Editing a minibinder against a Caulobacter Aha1-like protein

The target was an Activator of Hsp90 ATPase homologue 1/2-like C-terminal domain-containing protein from Caulobacter: MAEPIVSEITVEALPAEVFARFVGDMGRWWPMAYSRGGARFATVHVEPVAGGSWFEVDRDGVESPWGDVRAYDPGHRLVVGFNIAPDRGVEPLERQSEVEFRFEPAGEGTRVIVEHRSLDRHGRGEEAIRQGMASDHGWPLILASFARELRFPRTPALSAS

The starting design was a 77-residue minibinder: MPPLDPSEKYREVQRLALLFAKEHKDQLSGNVTLEEVKEEFIAYVKEKAGDRISEEDLREIFEDIKRYPKLVFFPNQ

Nothing was measured in a lab; all structures and effects on binding were computed.

The site combined a target loop, from Pro31 to Ala39, with nearby His137 and a helical surface bearing Arg28, Leu141, Ser145, Arg148 and Glu149, bordered by Phe152. The binder's first helix ran from Phe152 across Met32 to Ala39, while its third helix met Pro31, His137 and Leu141. Each step edited the parent sequence, meaning the best design up to that point.

Step 1 made the edits R11Q, R67P and P69N, and the predicted outcome for binding was an improvement. In the first helix, Gln11 kept arginine's hydrogen bond to the target's Gly27 backbone and its contact with Met32, suggesting that no charge was needed there. In the third, Pro67 settled against target Leu141, while Asn69 lost proline's contact with His137. The binder also shifted, and no single edit could be credited. All three were carried forward.

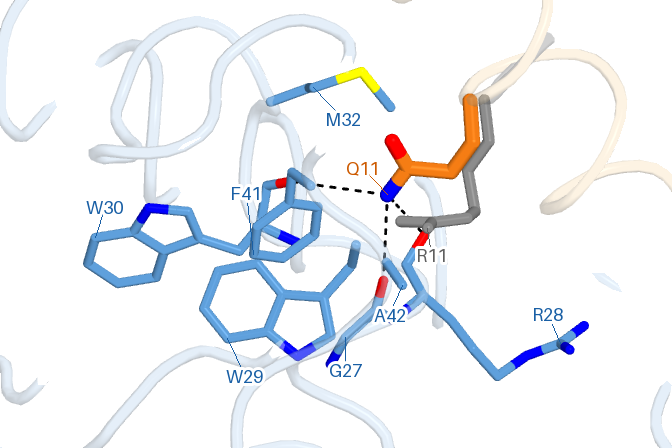
R11Q, with the old side chain in gray, the new one in orange, and target residues including Gly27, Arg28 and Met32 in blue. Throughout, dashed lines are the polar contacts of just the one model drawn; the text follows the consensus of the predictions, so the two can differ.

Step 2 modeled S7V, D64Y and L71S, which appeared to impair binding severely. Valine could not make Ser7's hydrogen bonds to target Arg28 and Glu149, and Ser71 lacked the leucine bulk that had rested on Tyr34 and His137. The binder docked differently, with its Tyr64 now against target His137.

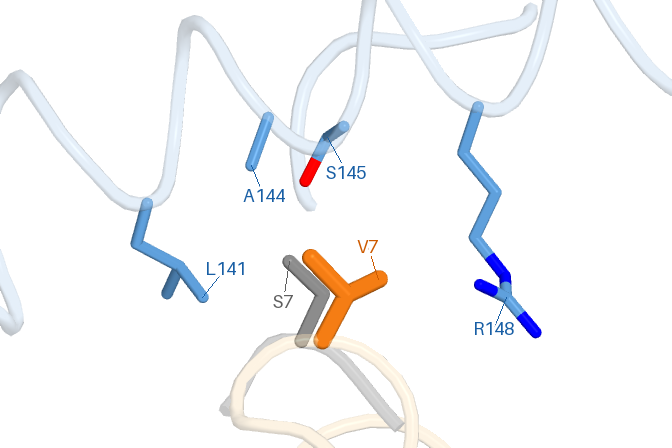
S7V near target Ala144, Ser145 and Arg148, with the old binder laid onto the new pose.

Under Y10W and R15Q in step 3, predicted affinity went down. Trp10 stayed against target Arg148 but lost tyrosine's contact with Phe152 as the binder shifted. Gln15 still lay on Met32 and Ala39 and added a hydrogen bond to the Ala39 backbone, so an extra bond was no guarantee of a better design.

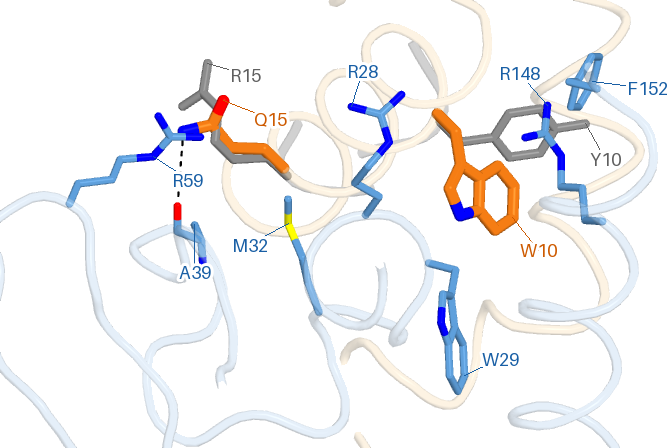
R15Q and Y10W with target Met32, Ala39, Arg148 and Phe152.

Following D5T and P67E in step 4, the complex showed greatly impaired binding in the model. The binder's Asp5, just ahead of the first helix, had formed a salt bridge with target Arg28, and Pro67 had touched Leu141. A charge beside that leucine may have been unwelcome, but the variant could not be placed reliably enough to tell.

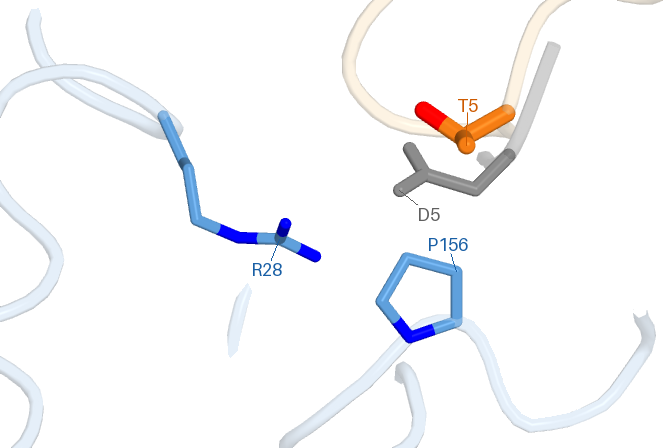
D5T with target Arg28 and Pro156.

In step 5, the S7Q variant's predicted binding fell far short of the parent sequence's. Gln7 reached the target's Arg28 backbone and Phe152 but lost serine's hydrogen bond to Glu149, and the binder's Tyr68 lost its bond to target Ser145. The likely lesson was that a short hydroxyl fitted this spot better than a longer polar side chain.

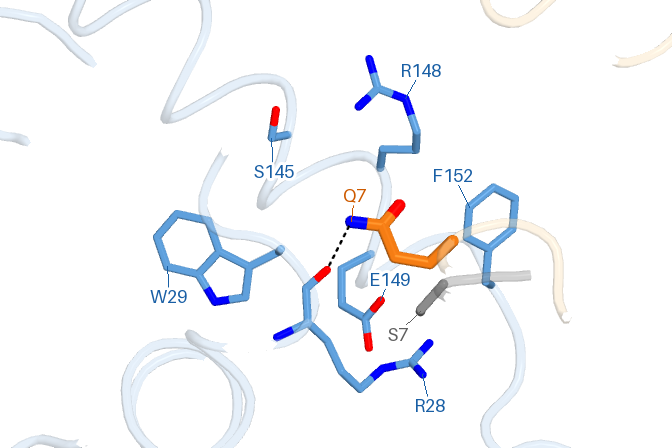
S7Q among target Arg28, Glu149 and Phe152.

Step 6 introduced R15Y and Y68H, and the computed outcome was a steep decline. In the parent sequence, Arg15 lay along target Met32 and Ala39, while Tyr68 covered Pro31 and Leu141 and hydrogen-bonded to Ser145. With both contact helices altered, no convincing binding arrangement emerged.

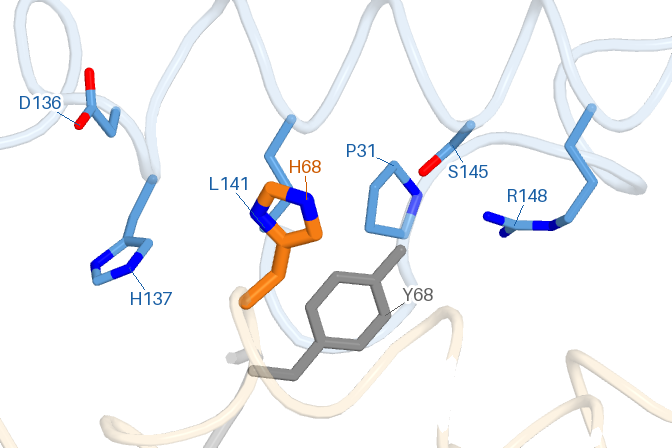
Y68H near target Pro31, Leu141 and Ser145, with the variant laid onto the earlier pose.

Step 7 modeled D5E, R15G and F74N, which appeared to weaken binding greatly. Glycine removed the side chain lying on target Met32 and Ala39, and it tends to destabilize helices. Asparagine replaced a ring in the binder's tail that had touched target Ile129 and Met133, and glutamate lengthened the partner of Arg28. The resulting placement was too uncertain to interpret.

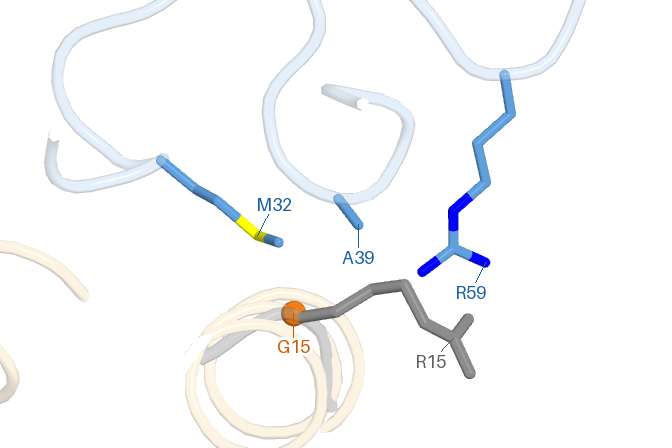
R15G with target Met32, Ala39 and Arg59.

Under K70S in step 8, predicted affinity went up. Lys70, in the third helix, had leaned on target His137. Serine sat against Ala33 instead, and the backbone of the binder's Pro67 gained a hydrogen bond to His137. Trimming the long, charged side chain may have let the helix seat more comfortably. The edit joined the parent sequence.

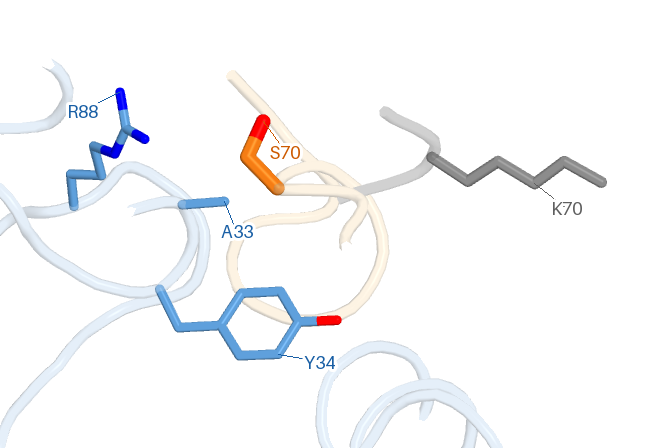
K70S near target Ala33 and Tyr34, with the old binder laid onto the new pose.

Following Y68M in step 9, the modeled complex showed impaired binding. Methionine kept the contact with target Leu141 but lost tyrosine's packing against Pro31 and its hydrogen bonds to Ser145 and Arg148. A flexible hydrophobic chain apparently did only part of the job of a ring tipped with a hydroxyl.

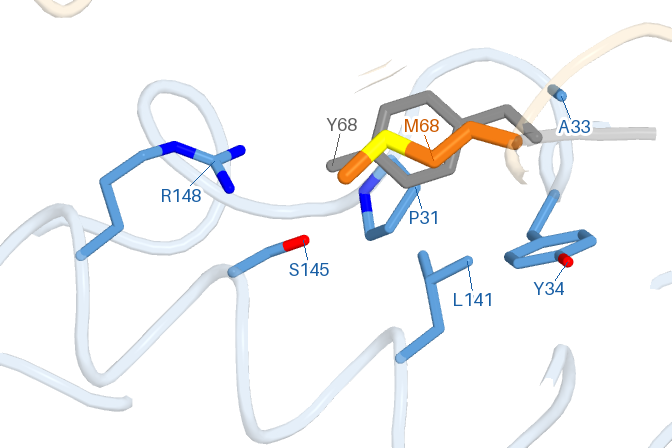
Y68M among target Pro31, Leu141, Ser145 and Arg148.

In step 10, the variant with D5T and Q27L roughly matched the parent sequence in predicted binding. Thr5 gave up the salt bridge to target Arg28, and position 27, far along the first helix, had no consistent contact before or after. The bridge thus looked dispensable, though the edits were not kept.

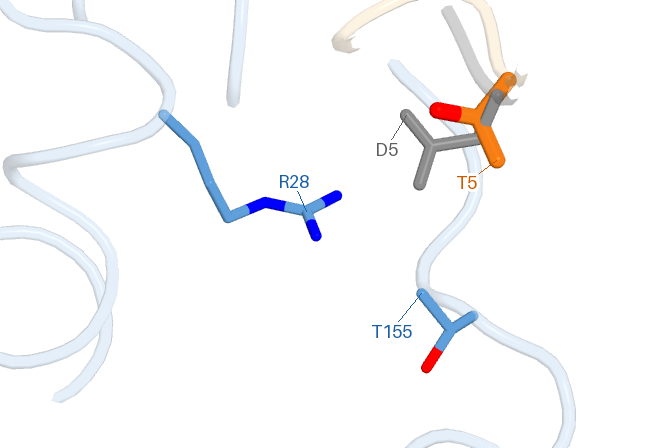
D5T with target Arg28 and Thr155.

Step 11 brought Y10N, F73R and F74H, and the predicted outcome was a decline. Asn10 only grazed target Arg148, where tyrosine had covered both it and Phe152. The binder's Phe73 and Phe74 had occupied a hydrophobic target patch including Tyr34 and Ile84, and their more polar replacements found no lasting contact as the binder shifted. Either loss of aromatic packing could have been responsible.

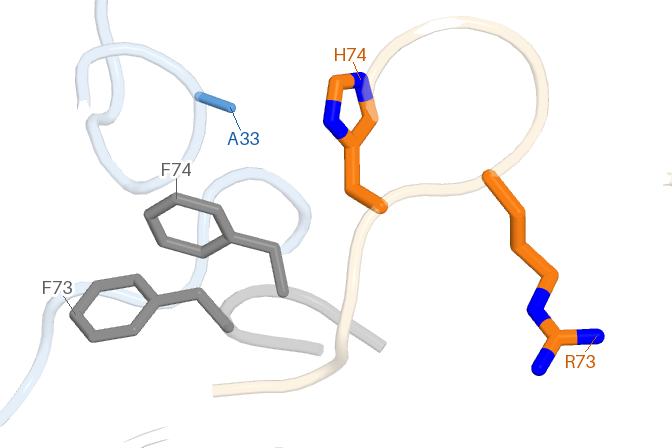
F74H and F73R near target Ala33, with the old binder laid onto the new pose.

Step 12 modeled Q14M, L19V and Y68F, which appeared to impair binding. Met14 lost glutamine's hydrogen bond to the target's Met32 backbone, and the shorter Val19 scarcely reached Ala39. Phe68 still packed against Pro31 and Leu141, and added Tyr34, but had no hydroxyl for Ser145 or Arg148. New hydrogen bonds from the binder's Tyr10 and Gln11 apparently did not compensate.

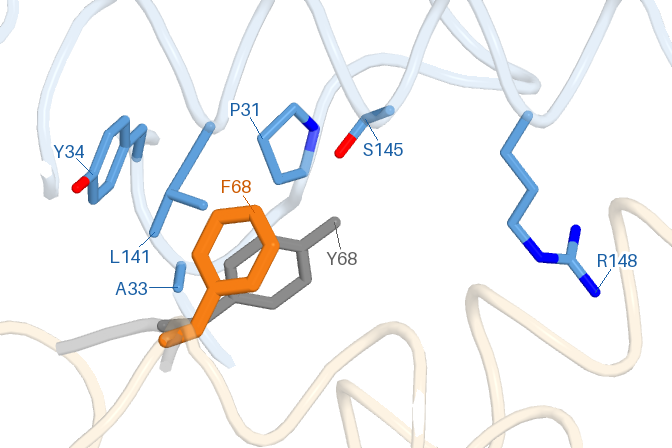
Y68F among target Pro31, Tyr34, Leu141 and Ser145.

Under R15W and F73W in step 13, expected affinity went sharply down. Bulky tryptophans replaced the arginine lying on target Met32 and Ala39 and the phenylalanine nestled by Trp30, Tyr34 and Met133. Crowding was plausible, but there was no dependable structure of the complex to confirm it.

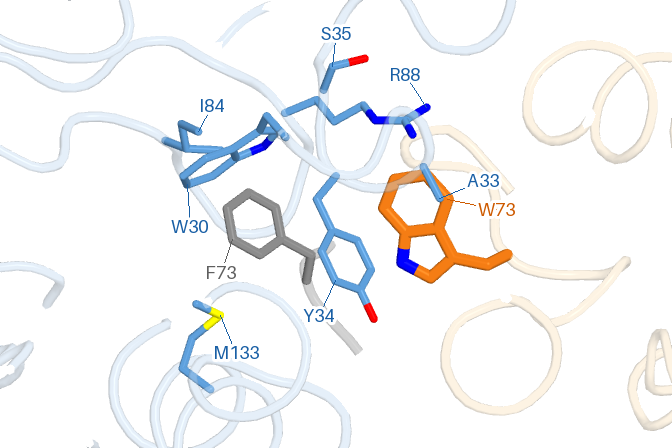
F73W near target Trp30, Tyr34 and Met133, with the variant laid onto the earlier pose.

Following D5E in step 14, the complex showed much weaker predicted binding. Despite keeping the charge, Glu5 lost the salt bridge to target Arg28. The hydrogen bonds from binder Ser7 to target Glu149 and from binder Pro67 to target His137 also disappeared. Threonine had shed the bridge without evident cost in step 10, so the disturbance at Ser7 was a likelier explanation.

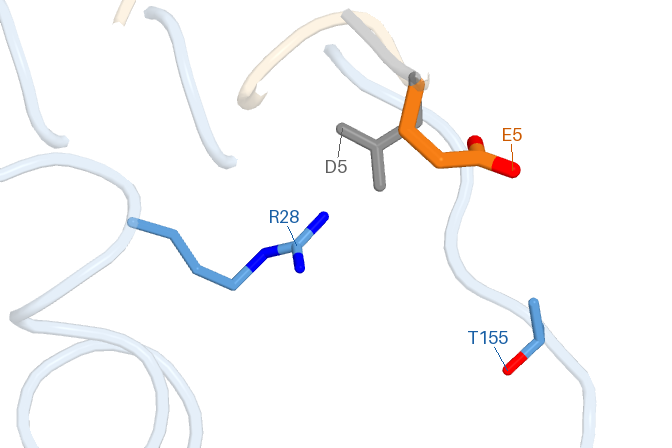
D5E with target Arg28 and Thr155.

In step 15, the variant with D5T and I65L outperformed the parent sequence in predicted binding. Thr5 again had no regular partner, and Leu65, in the third helix, only brushed target Arg148. The binder shifted, bringing its Tyr68 onto target Ala33 and its Leu71 onto Tyr34, while giving up contacts with Leu141 and the Pro67 bond to His137. The edited residues' own contacts did not explain the gain, though this reseating might have. Both edits were carried forward.

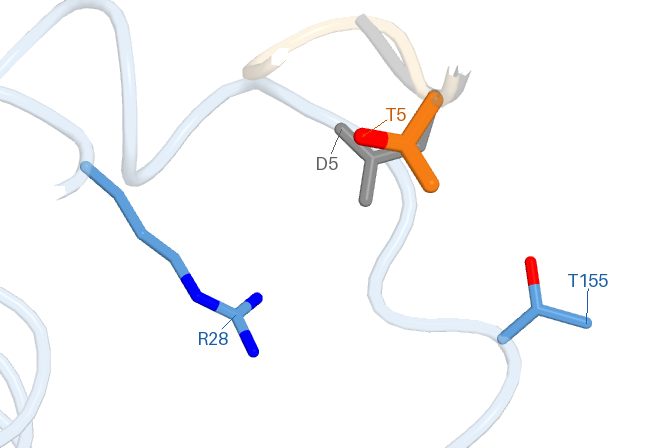
D5T alongside target Arg28 and Thr155.

Step 16 made the edits Y10L, R15V and L18P, and the computed outcome was a large decline. All three altered the first helix's contact face, where Leu18 had fitted against target Met32, Ala33, Gly38 and Ala39. Proline tends to break helices and valine suits them poorly, which may be why the model could not settle on a complex.

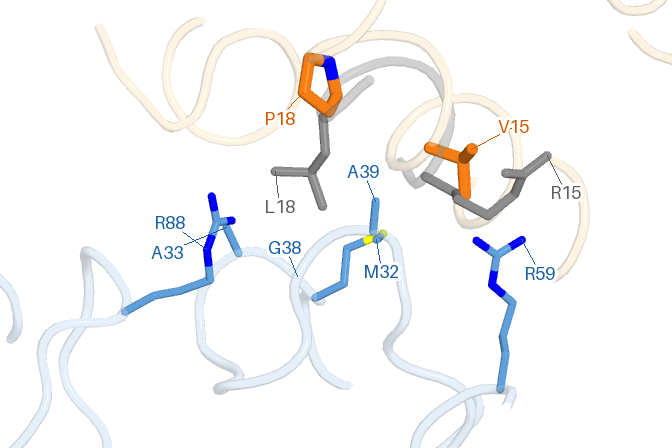
R15V and L18P with target Met32, Ala33, Gly38 and Ala39.

Step 17 modeled S7E, E12Q and V72A, which appeared to harm binding badly. Glu7 gained a salt bridge to target Arg28 but put a negative charge beside Glu149, serine's former hydrogen-bond partner. The binder shifted, and its Tyr10 left target Phe152. Positions 12 and 72 had little or no contact, making Glu7 the main suspect.

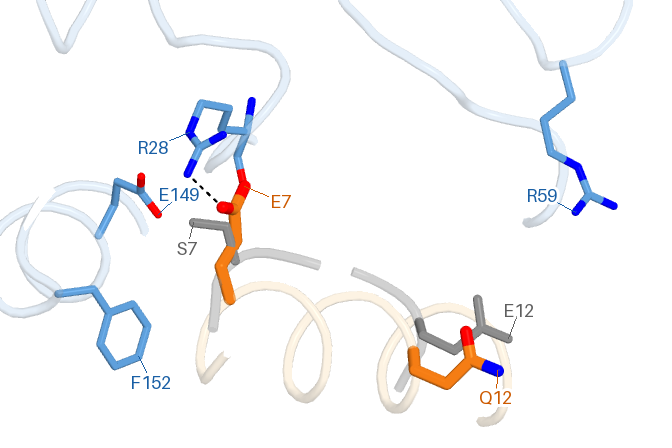
S7E and E12Q with target Arg28, Arg59, Glu149 and Phe152.

Under P6V, R15E and D64S in step 18, predicted affinity dropped steeply. The binder's Pro6 had rested on target Phe152, and its Asp64 had only skimmed Arg148 and Arg151. Arg15 sat near the target's Arg59, so reversing its charge might have looked helpful. Yet the combination gave no trustworthy placement, leaving the cause unresolved.

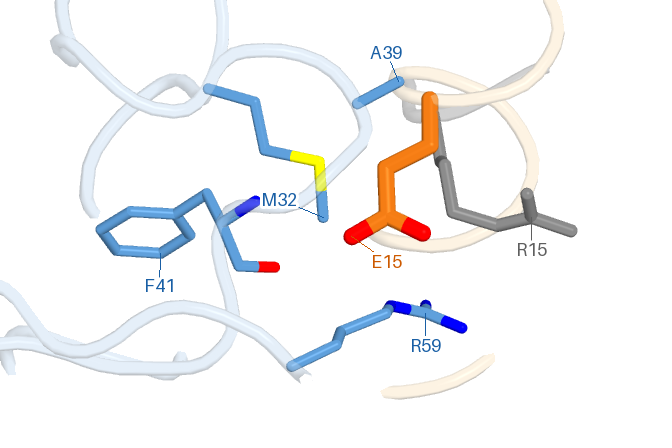
R15E near target Met32, Ala39 and Arg59, with the variant laid onto the earlier pose.

Following L71H in step 19, the modeled complex showed essentially unchanged binding. Histidine lay against target Tyr34 and His137 as leucine had, suggesting that a more polar side chain of similar bulk could serve here. The parent sequence stayed as it was.

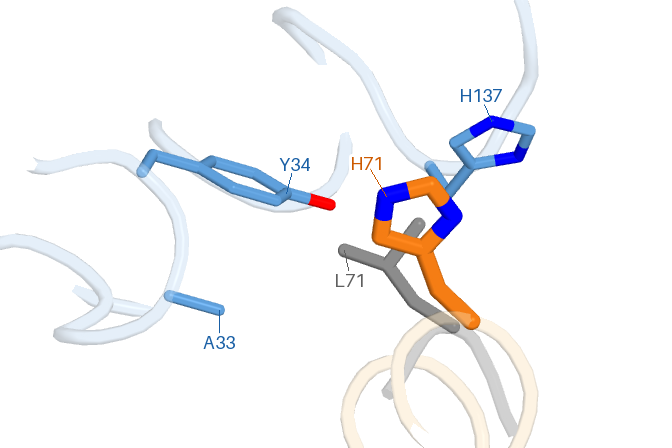
L71H with target Ala33, Tyr34 and His137.

The best design came from step 15, carried D5T, R11Q, I65L, R67P, P69N and K70S, and was predicted to bind far better than the start, with a confidently modeled interface: MPPLTPSEKYQEVQRLALLFAKEHKDQLSGNVTLEEVKEEFIAYVKEKAGDRISEEDLREIFEDLKPYNSLVFFPNQ

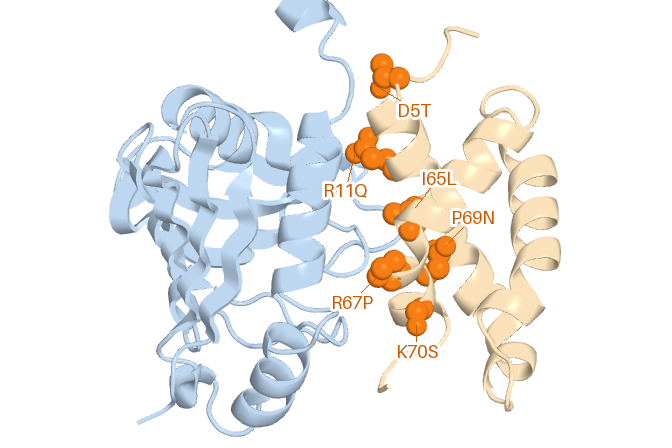
The final complex, with the target in pale blue, the binder in pale orange, and side chains that differ from the start as orange spheres.

Against this target, the predictions favored a first helix anchored by a small hydroxyl at position 7, between target Arg28 and Glu149, with Pro6 and Tyr10 covering target Phe152. Further along, glutamines at 11 and 14 hydrogen-bonded to the target's backbone, while Arg15, Leu18 and Leu19 lay over its loop from Met32 to Ala39. Every variant that replaced Arg15 fared worse, although none changed it alone. On the third helix, the predictions favored tyrosine at 68, which ended up against target Pro31 and hydrogen-bonded to the Ala33 backbone, serine over lysine at 70, and leucine or histidine at 71.

They disfavored larger side chains at binder position 7, glutamate at 5, and loss of the ring and hydroxyl at 68. On the weaker evidence of combined edits, they also argued against proline at 18 and against replacing Tyr10, Phe73 or Phe74. Overall, they favored close packing and well-placed neutral hydrogen bonds, with no need for a salt bridge.